The target was the thiamine biosynthesis protein ThiS from Eubacteriales.

Target sequence: MRATVNGVPVELPEVTPLLAFLAERKLDPAVIVIEYNGQILHRDRWPDTCISDGDTLEILSFVGGG

Starting antibody Fv, with the heavy (HC) and light (LC) chains each numbered sequentially: VH: QVQLQESGPGLVKPSETLSLTCTVSGGSISRSRYYWGWIRQPPGKGLEWIGSIHYSGLALYNPSLKSRVTISVDTSKNQFSLKMNSMTAADTAVYYCARDHLIRPGDPSRPDSGAIDYWGQGTLVTVSS VL: QSALTQPPSVSGAPGQRVAISCTGSSANIGAGNHVHWYQQLPRTAPKLLIYGNSNRPSGVPDRFSGSQSGTSASLVITGLQPEDEADYFCQSDDDKDYYTVFGTGTKVTVL

Co-folded model of the target and the binder:
Amino acid sequence: MRATVNGVPVELPEVTPLLAFLAERKLDPAVIVIEYNGQILHRDRWPDTCISDGDTLEILSFVGGG
Amino acid sequence: QVQLQESGPGLVKPSETLSLTCTVSGGSISRSRYYWGWIRQPPGKGLEWIGSIHYSGLALYNPSLKSRVTISVDTSKNQFSLKMNSMTAADTAVYYCARDHLIRPGDPSRPDSGAIDYWGQGTLVTVSS
Amino acid sequence: QSALTQPPSVSGAPGQRVAISCTGSSANIGAGNHVHWYQQLPRTAPKLLIYGNSNRPSGVPDRFSGSQSGTSASLVITGLQPEDEADYFCQSDDDKDYYTVFGTGTKVTVL
């Protein structure tokens, strides 16, 4: 399946829990905000959210330059 | 054009709480790529970042100030605010509000990541008995 | 608390070149984090001068240029003008503490 993360196509073998995706990419939840399909995804919704085919994510961070 | 304007008292007594508000005009505080910060400058000295907030409610603070600082956002008024407890004479400074850019990890096309492109005019806060 | 180190002052005659260093560490500039520069004219708020190490916002003359190498950055002003007399601050992010860090500031004097 294919999703778009920060404007880049990403191939995932299956529907992926959001928290598993963040952990695999070593993204620190404490300093990031996520826009899921055009809307801010509040942190209390992260445990119940999966990345599916056609989903679009914007992952934005307070730190991590360059 | 985005404009930022600080408001609040210019004089605070020692041990009291500073409360400042930044009003944003010409643009929305509810934009996911921006975060909104407070920075201070003691007279004749340099700039010190206090903290910043995203409209989602996520905030980060300068570790040396974190125990006494709270930043909040009010999207309905297009404002964000600073509270700083236990003020001392060392906290006398010009306080600025500012707009920062969030970082998009893994995207080298974003040279504006972490840049502060709009500053308020600043408000002098004096801590005096 | 941590700050990026800048010289306290530099000076030059009109038309000359001055350079301002900004020295950081492996936790900020050396981690690949961008460096931004601000000009602060007397009794005014800072203004963004250079972003992303070397980019000029609209309205900033090309006599201002920035660069980054290793754990340090540099701002160069060529063709120095009387109106360039100001304080200049660098800024980056610190990966260790999720911390926006400013340079100590440099006063440019035009002789």

All structures and effects on binding here were a prediction model's best guesses, and none was measured.

Carrying HC S56N/L102T and LC G32S, the first variant was predicted to bind far more weakly than the starting design, which remained the template. HC Leu102 had rested against target Leu60, Ser61 and Phe62, whereas the other two positions only grazed the target. The variant could not be placed reliably, so the loss of that leucine's hydrophobic bulk was only a plausible suspect.

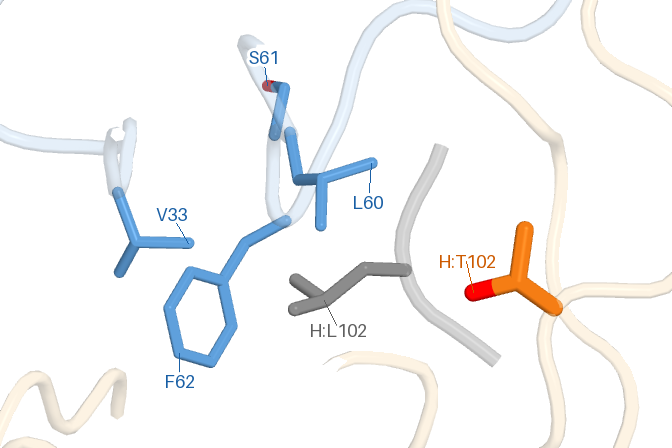
HC L102T overlaid on the earlier pose, with the old side chain gray, the new one orange, and target Val33, Leu60, Ser61 and Phe62 blue. Dashes in these pictures mark polar contacts in a single prediction; the discussion ignores those that don't recur across predictions.

In round two, the predicted outcome for HC L102A with LC G32D/N33D was a loss of binding relative to the template. HC Ala102 still reached target Leu60, but no longer Ser61 or Phe62. LC Asp33 kept the hydrogen bond to the target's Gly65 backbone without the accompanying packing, and LC Asp32 stayed peripheral. Thinner packing may have been responsible, though the added negative charge could also have contributed.

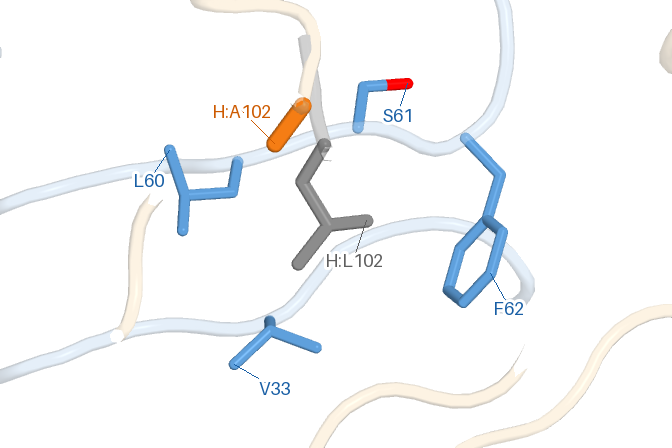
HC L102A beside target Val33, Leu60, Ser61 and Phe62.

With HC I103A/R104Y in round three, predicted binding went up, and this became the template. HC Ala103 kept the backbone hydrogen bond with target Ser61 and settled against that residue, giving up the isoleucine's contacts with Val63, Gly64 and Gly65. HC Tyr104 traded a salt bridge to target Glu58 and a hydrogen bond to Asn6 for packing against Leu60. Meanwhile, HC Ser113 and LC His34 engaged target Gly65, suggesting that the smaller alanine let the target's tail seat better.

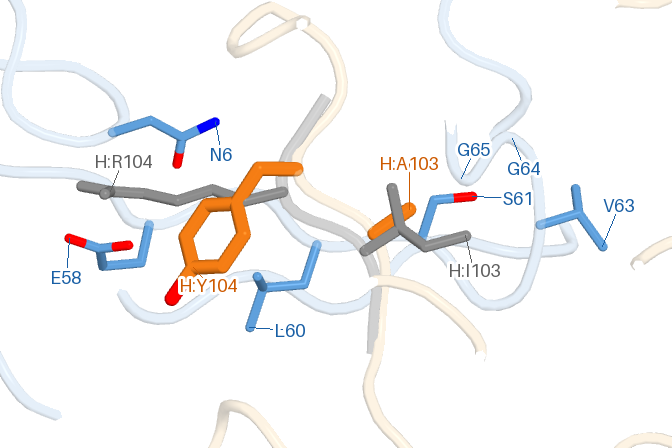
HC I103A/R104Y with target Asn6, Glu58, Leu60, Ser61 and Val63 to Gly65.

Following HC H54T/Y55K/A103I in round four, the antibody was expected to bind much more weakly. In the template, HC His54 lay against target Val33 and Phe62, HC Tyr55 against Ile40, and HC Ala103 against Ser61. No dependable complex emerged. A lysine facing hydrophobic Ile40 and renewed bulk near the tail were both possible liabilities.

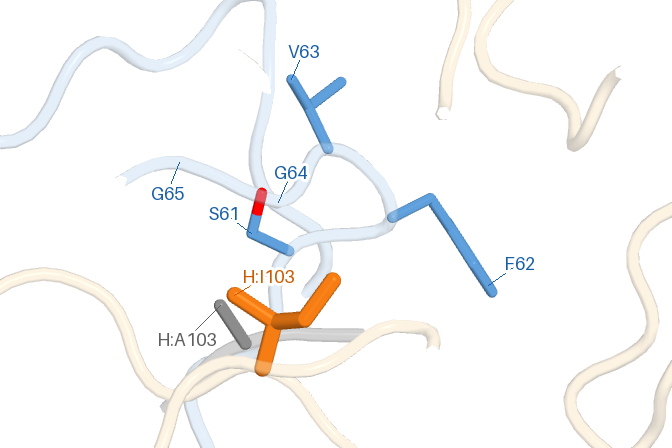
HC A103I along target Ser61 to Gly65.

Given HC H54E/P105R and LC Y99L in round five, the model expected greatly diminished binding. The substitutions put charges where HC His54 had met target Val33 and Phe62 and where HC Pro105 had met Leu27 and Ser61, while LC Tyr99 had only brushed Val63. Burying charge against such surfaces is usually costly, but there was no trustworthy pose to check that explanation.

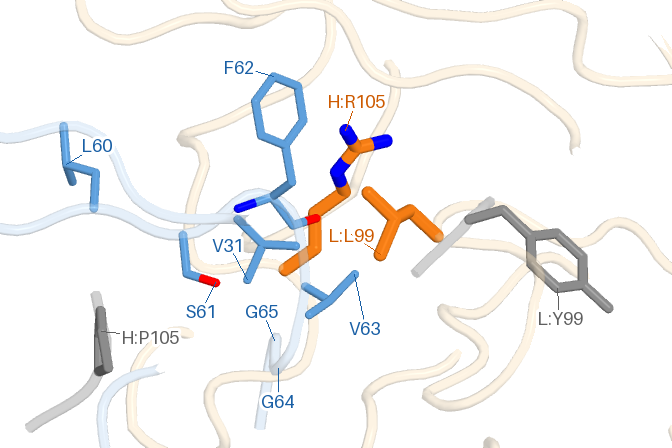
HC P105R and LC Y99L overlaid on the earlier pose, with target Val31 and Leu60 to Gly65.

With HC Y104R and LC D93Q in round six, the predicted interaction suffered badly. HC Tyr104 had leaned on target Asn6 and Leu60, and LC Asp93 on Val63. The variant's position was uncertain, and the old contacts did not explain so large a drop, especially as the starting design had accommodated arginine at HC 104.

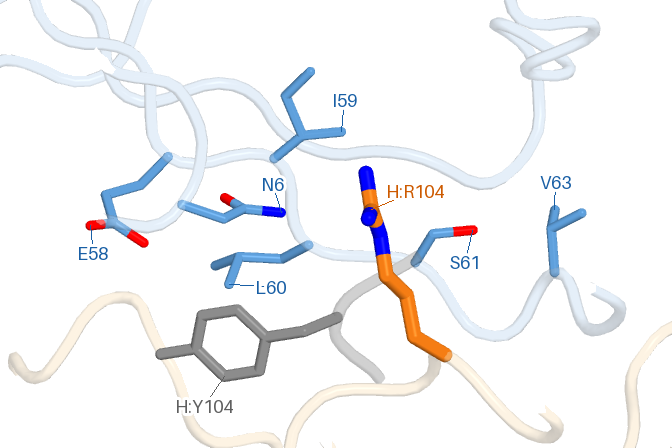
HC Y104R near target Asn6, Glu58, Leu60 and Ser61.

Carrying HC S52L/L58Y, the round seven variant was modelled as a weaker binder than the template. HC Leu52 made closer contact with target Phe62. HC Tyr58 kept target Arg43 and Phe62 and hydrogen-bonded to the Ala30 backbone, but left Val31 and Val33. The new polar contact may have been poor compensation for uncovering those valines.

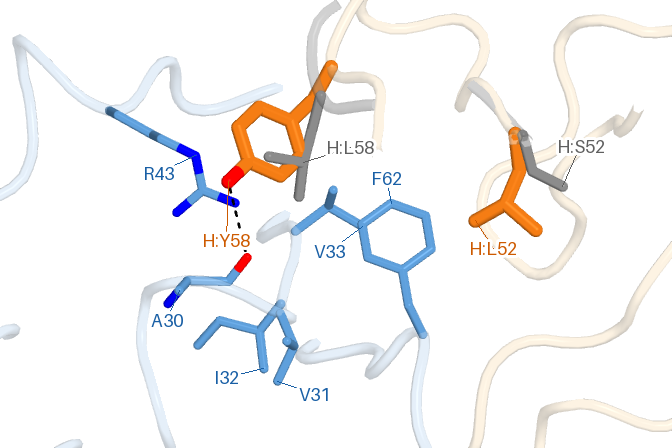
HC S52L/L58Y with target Ala30 to Val33, Arg43 and Phe62.

The computed outcome for HC L58F/Y104R/P111S in round eight was a gain in binding, giving a new template. HC Phe58 retained the leucine's contacts with target Val31, Val33, Arg43 and Phe62, offering a broad ring without tyrosine's hydroxyl. HC Arg104 recovered its salt bridge to target Glu58 and its hydrogen bond to the Asn6 backbone while still touching Leu60. HC 111 made no lasting contact before or after. Either the ring or the restored polar bonds could have helped.

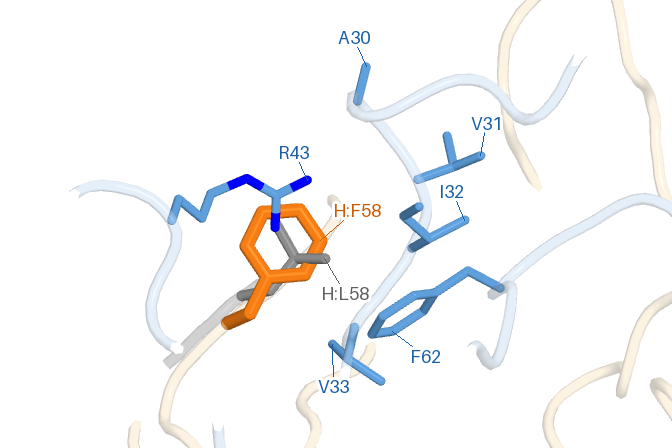
HC L58F against target Val31, Val33, Arg43 and Phe62.

Round nine brought HC Y35A/D100Q with LC D93Q, and predicted binding rose, so all three entered the template. HC Ala35 still touched target Phe62 but lost the tyrosine's hydrogen bond to its backbone. LC Gln93 now bonded to that backbone, where the aspartate had instead lain against target Val63. HC 100 stayed off the target. Since LC D93Q had been part of the loss in round six, its value probably depended on its surroundings, perhaps on room vacated by the tyrosine.

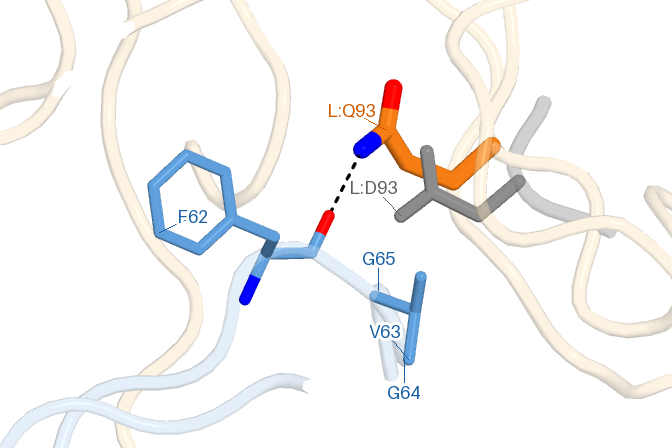
LC D93Q beside target Phe62 to Gly65.

Following HC A115G and LC D95S in round ten, the antibody was predicted to bind about as strongly as before, and the template was kept. HC 115 had no stable contact, and LC 95 only skimmed the target's tail with either side chain. A new hydrogen bond from LC His34 to the target's Gly66 backbone brought no evident benefit.

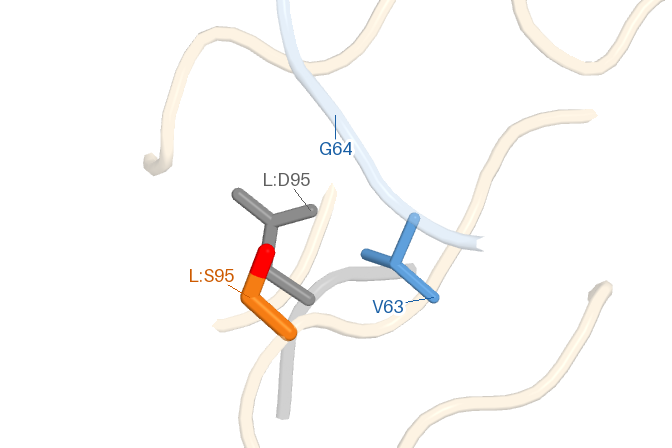
LC D95S near target Val63 and Gly64.

Given HC A35L and LC N33R in round eleven, the model expected sharply reduced binding. HC Leu35 still met target Phe62, but HC His54 lost contact with that residue. LC Arg33 spread onto target Val63 and moved its hydrogen bond from the Gly65 backbone to Gly64. Crowding around Phe62 or a shifted tail was conceivable, although the contacts changed little for so large a loss.

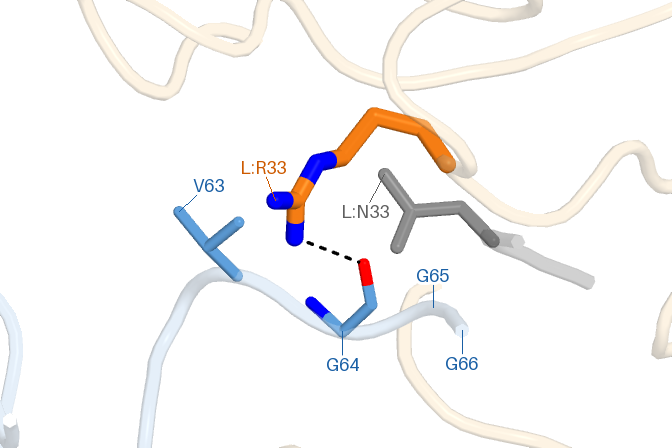
LC N33R along target Val63 to Gly66.

In round twelve, the modelled interaction between the target and the variant with HC A115G and LC G32D was essentially unaffected, and neither substitution was retained. HC 115 remained out of contact, while LC Asp32, like the glycine, only grazed target Gly65 and Gly66. Its charge presumably stayed in solvent.

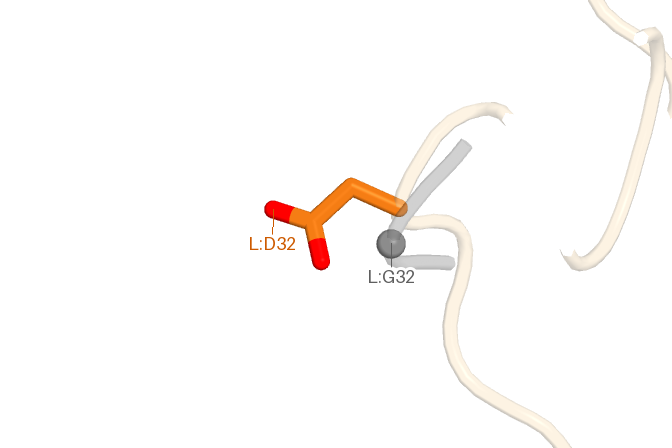
LC G32D, with no target residue near enough to be drawn.

Carrying LC N33L/D95N, the round thirteen variant was predicted to bind much like the template, which stayed in place. LC Leu33 gave up the hydrogen bond to target Gly65 but lay against Val63 as well as Gly64, and LC Asn95 remained marginal. HC Ser32 also lost its hydrogen bond to target Glu35. Added nonpolar contact may have offset these losses.

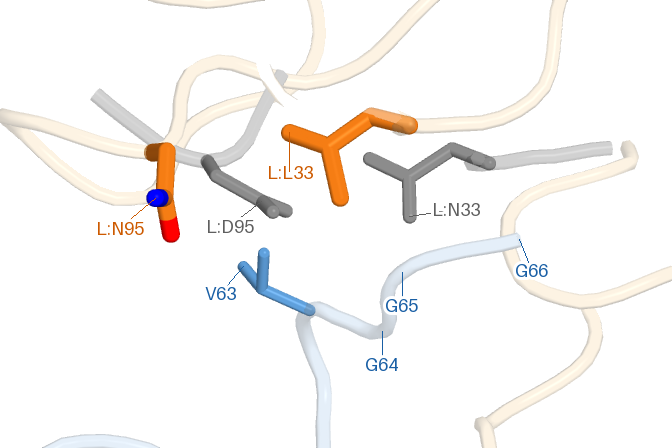
LC N33L/D95N beside target Val63 to Gly66.

For HC R33I/H54A in round fourteen, the predicted binding outcome was a wash, leaving the template unchanged. HC 33 only brushed target Leu60 either way. HC Ala54 kept target Phe62 but let go of Val33, and the bond from HC Ser32 to target Glu35 again disappeared. The histidine ring thus looked dispensable here, so its removal alone was an unconvincing explanation for rounds four and five.

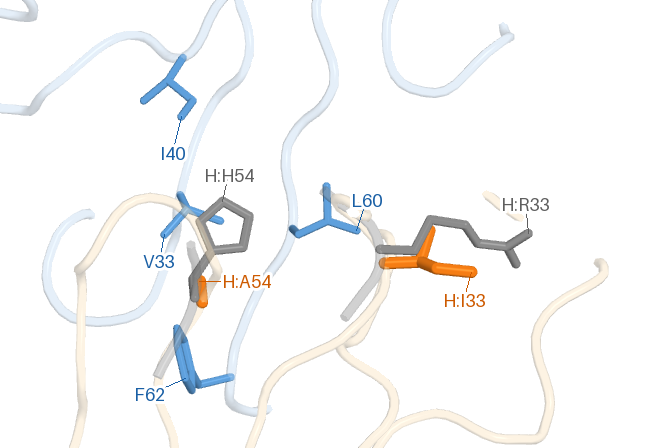
HC R33I/H54A with target Val33, Ile40, Leu60 and Phe62.

With HC S113L/A115G and LC D95S in round fifteen, computed binding stayed put, as did the template. This was round ten plus HC S113L, which removed the serine's contact with target Gly65. The similar result suggested that this contact mattered little.

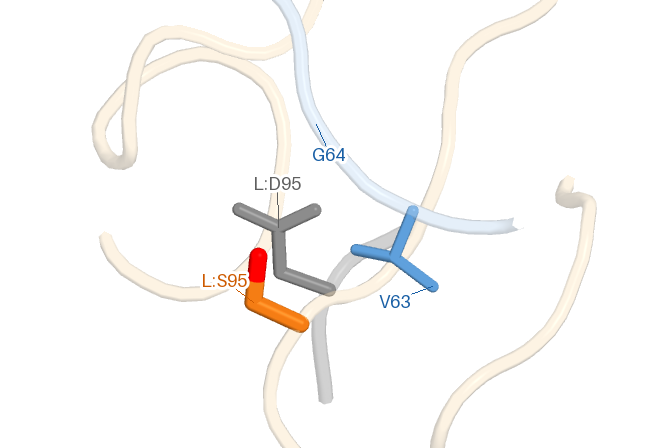
LC D95S alongside target Val63 and Gly64.

Following HC F58N/S113T and LC Y98T in round sixteen, the antibody was expected to bind more weakly. HC Asn58 held target Val33 and Arg43 but lost Val31 and Phe62. LC Thr98 lost the tyrosine's hydrogen bond to target Asp28 and its packing against Val31 and Val63, while HC Thr113 slipped off Gly65. Stripping both aromatic rings from around target Val31 seemed the likeliest cause.

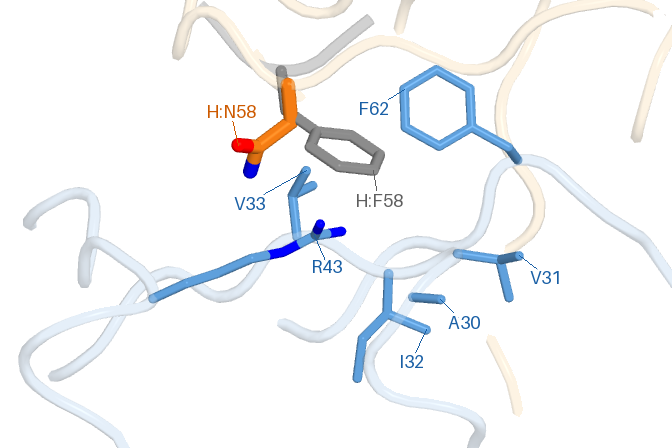
HC F58N facing target Val31, Val33, Arg43 and Phe62.

Given HC G106N/S113G and LC N33T in round seventeen, the model anticipated diminished binding. LC Thr33 lost the hydrogen bond to target Gly65 and, like HC Gly113, only skimmed the tail. HC Asn106 stayed peripheral, but nearby HC Pro105 lost its backbone hydrogen bond to target Asn6, and HC Ala103 its packing against Ser61. Replacing the flexible glycine may have distorted that loop just as the hold on the tail loosened.

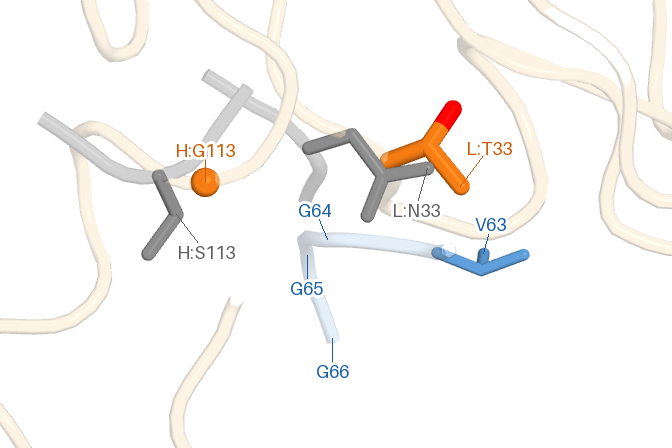
LC N33T and HC S113G around target Val63 to Gly66.

With HC R31I/F58L/A103I in round eighteen, the predicted interaction suffered. HC 31 made no stable contact in either form. HC Leu58 kept target Val31, Val33 and Phe62 but exchanged Arg43 for Ile32, while HC Ile103 added Val63 and Gly64. The extra contacts did not explain the loss, but reverting these two positions to their starting residues supported the idea that Phe58, Ala103 or both had been useful to the antibody.

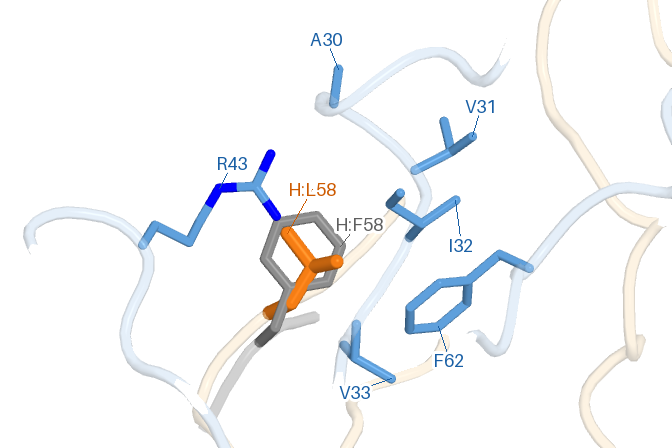
HC F58L with target Val31, Ile32, Val33, Arg43 and Phe62.

The best design was therefore the round nine template, predicted to bind far better than the start. It carried HC Y35A/L58F/D100Q/I103A/P111S and LC D93Q.

Final sequence: VH: QVQLQESGPGLVKPSETLSLTCTVSGGSISRSRYAWGWIRQPPGKGLEWIGSIHYSGFALYNPSLKSRVTISVDTSKNQFSLKMNSMTAADTAVYYCARQHLARPGDPSRSDSGAIDYWGQGTLVTVSS VL: QSALTQPPSVSGAPGQRVAISCTGSSANIGAGNHVHWYQQLPRTAPKLLIYGNSNRPSGVPDRFSGSQSGTSASLVITGLQPEDEADYFCQSQDDKDYYTVFGTGTKVTVL

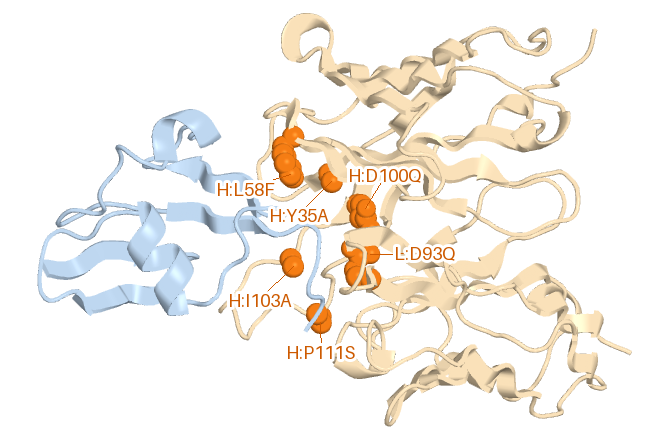
The final complex, with the target pale blue, the binder pale orange, and side chains that differ from the start as orange spheres.

Overall, the predictions favored hydrophobic cover for target Phe62 and its neighbors Val31, Val33 and Leu60, although substitutions came in groups and individual preferences remained inferences. That meant phenylalanine at HC 58, leucine at HC 102 and tyrosine at LC 98, which also bonded to target Asp28, with HC Tyr55 covering Ile40. They also favored hydrogen bonds to the target's C-terminal backbone, from HC Ala103 to Ser61, LC Gln93 to Phe62 and LC His34 to Gly65, with small side chains at HC 35 and 103. At LC 33, asparagine or leucine served, and HC Arg104 suited target Glu58 and Asn6 in the final setting.

The predictions argued against combinations that shortened HC Leu102 or LC Tyr98, put a polar group at HC 58, placed leucine at HC 35, or introduced charge at HC 54, 55 or 105 or LC 33. The substitutions tried at HC 33, HC 115 and LC 95 offered little either way.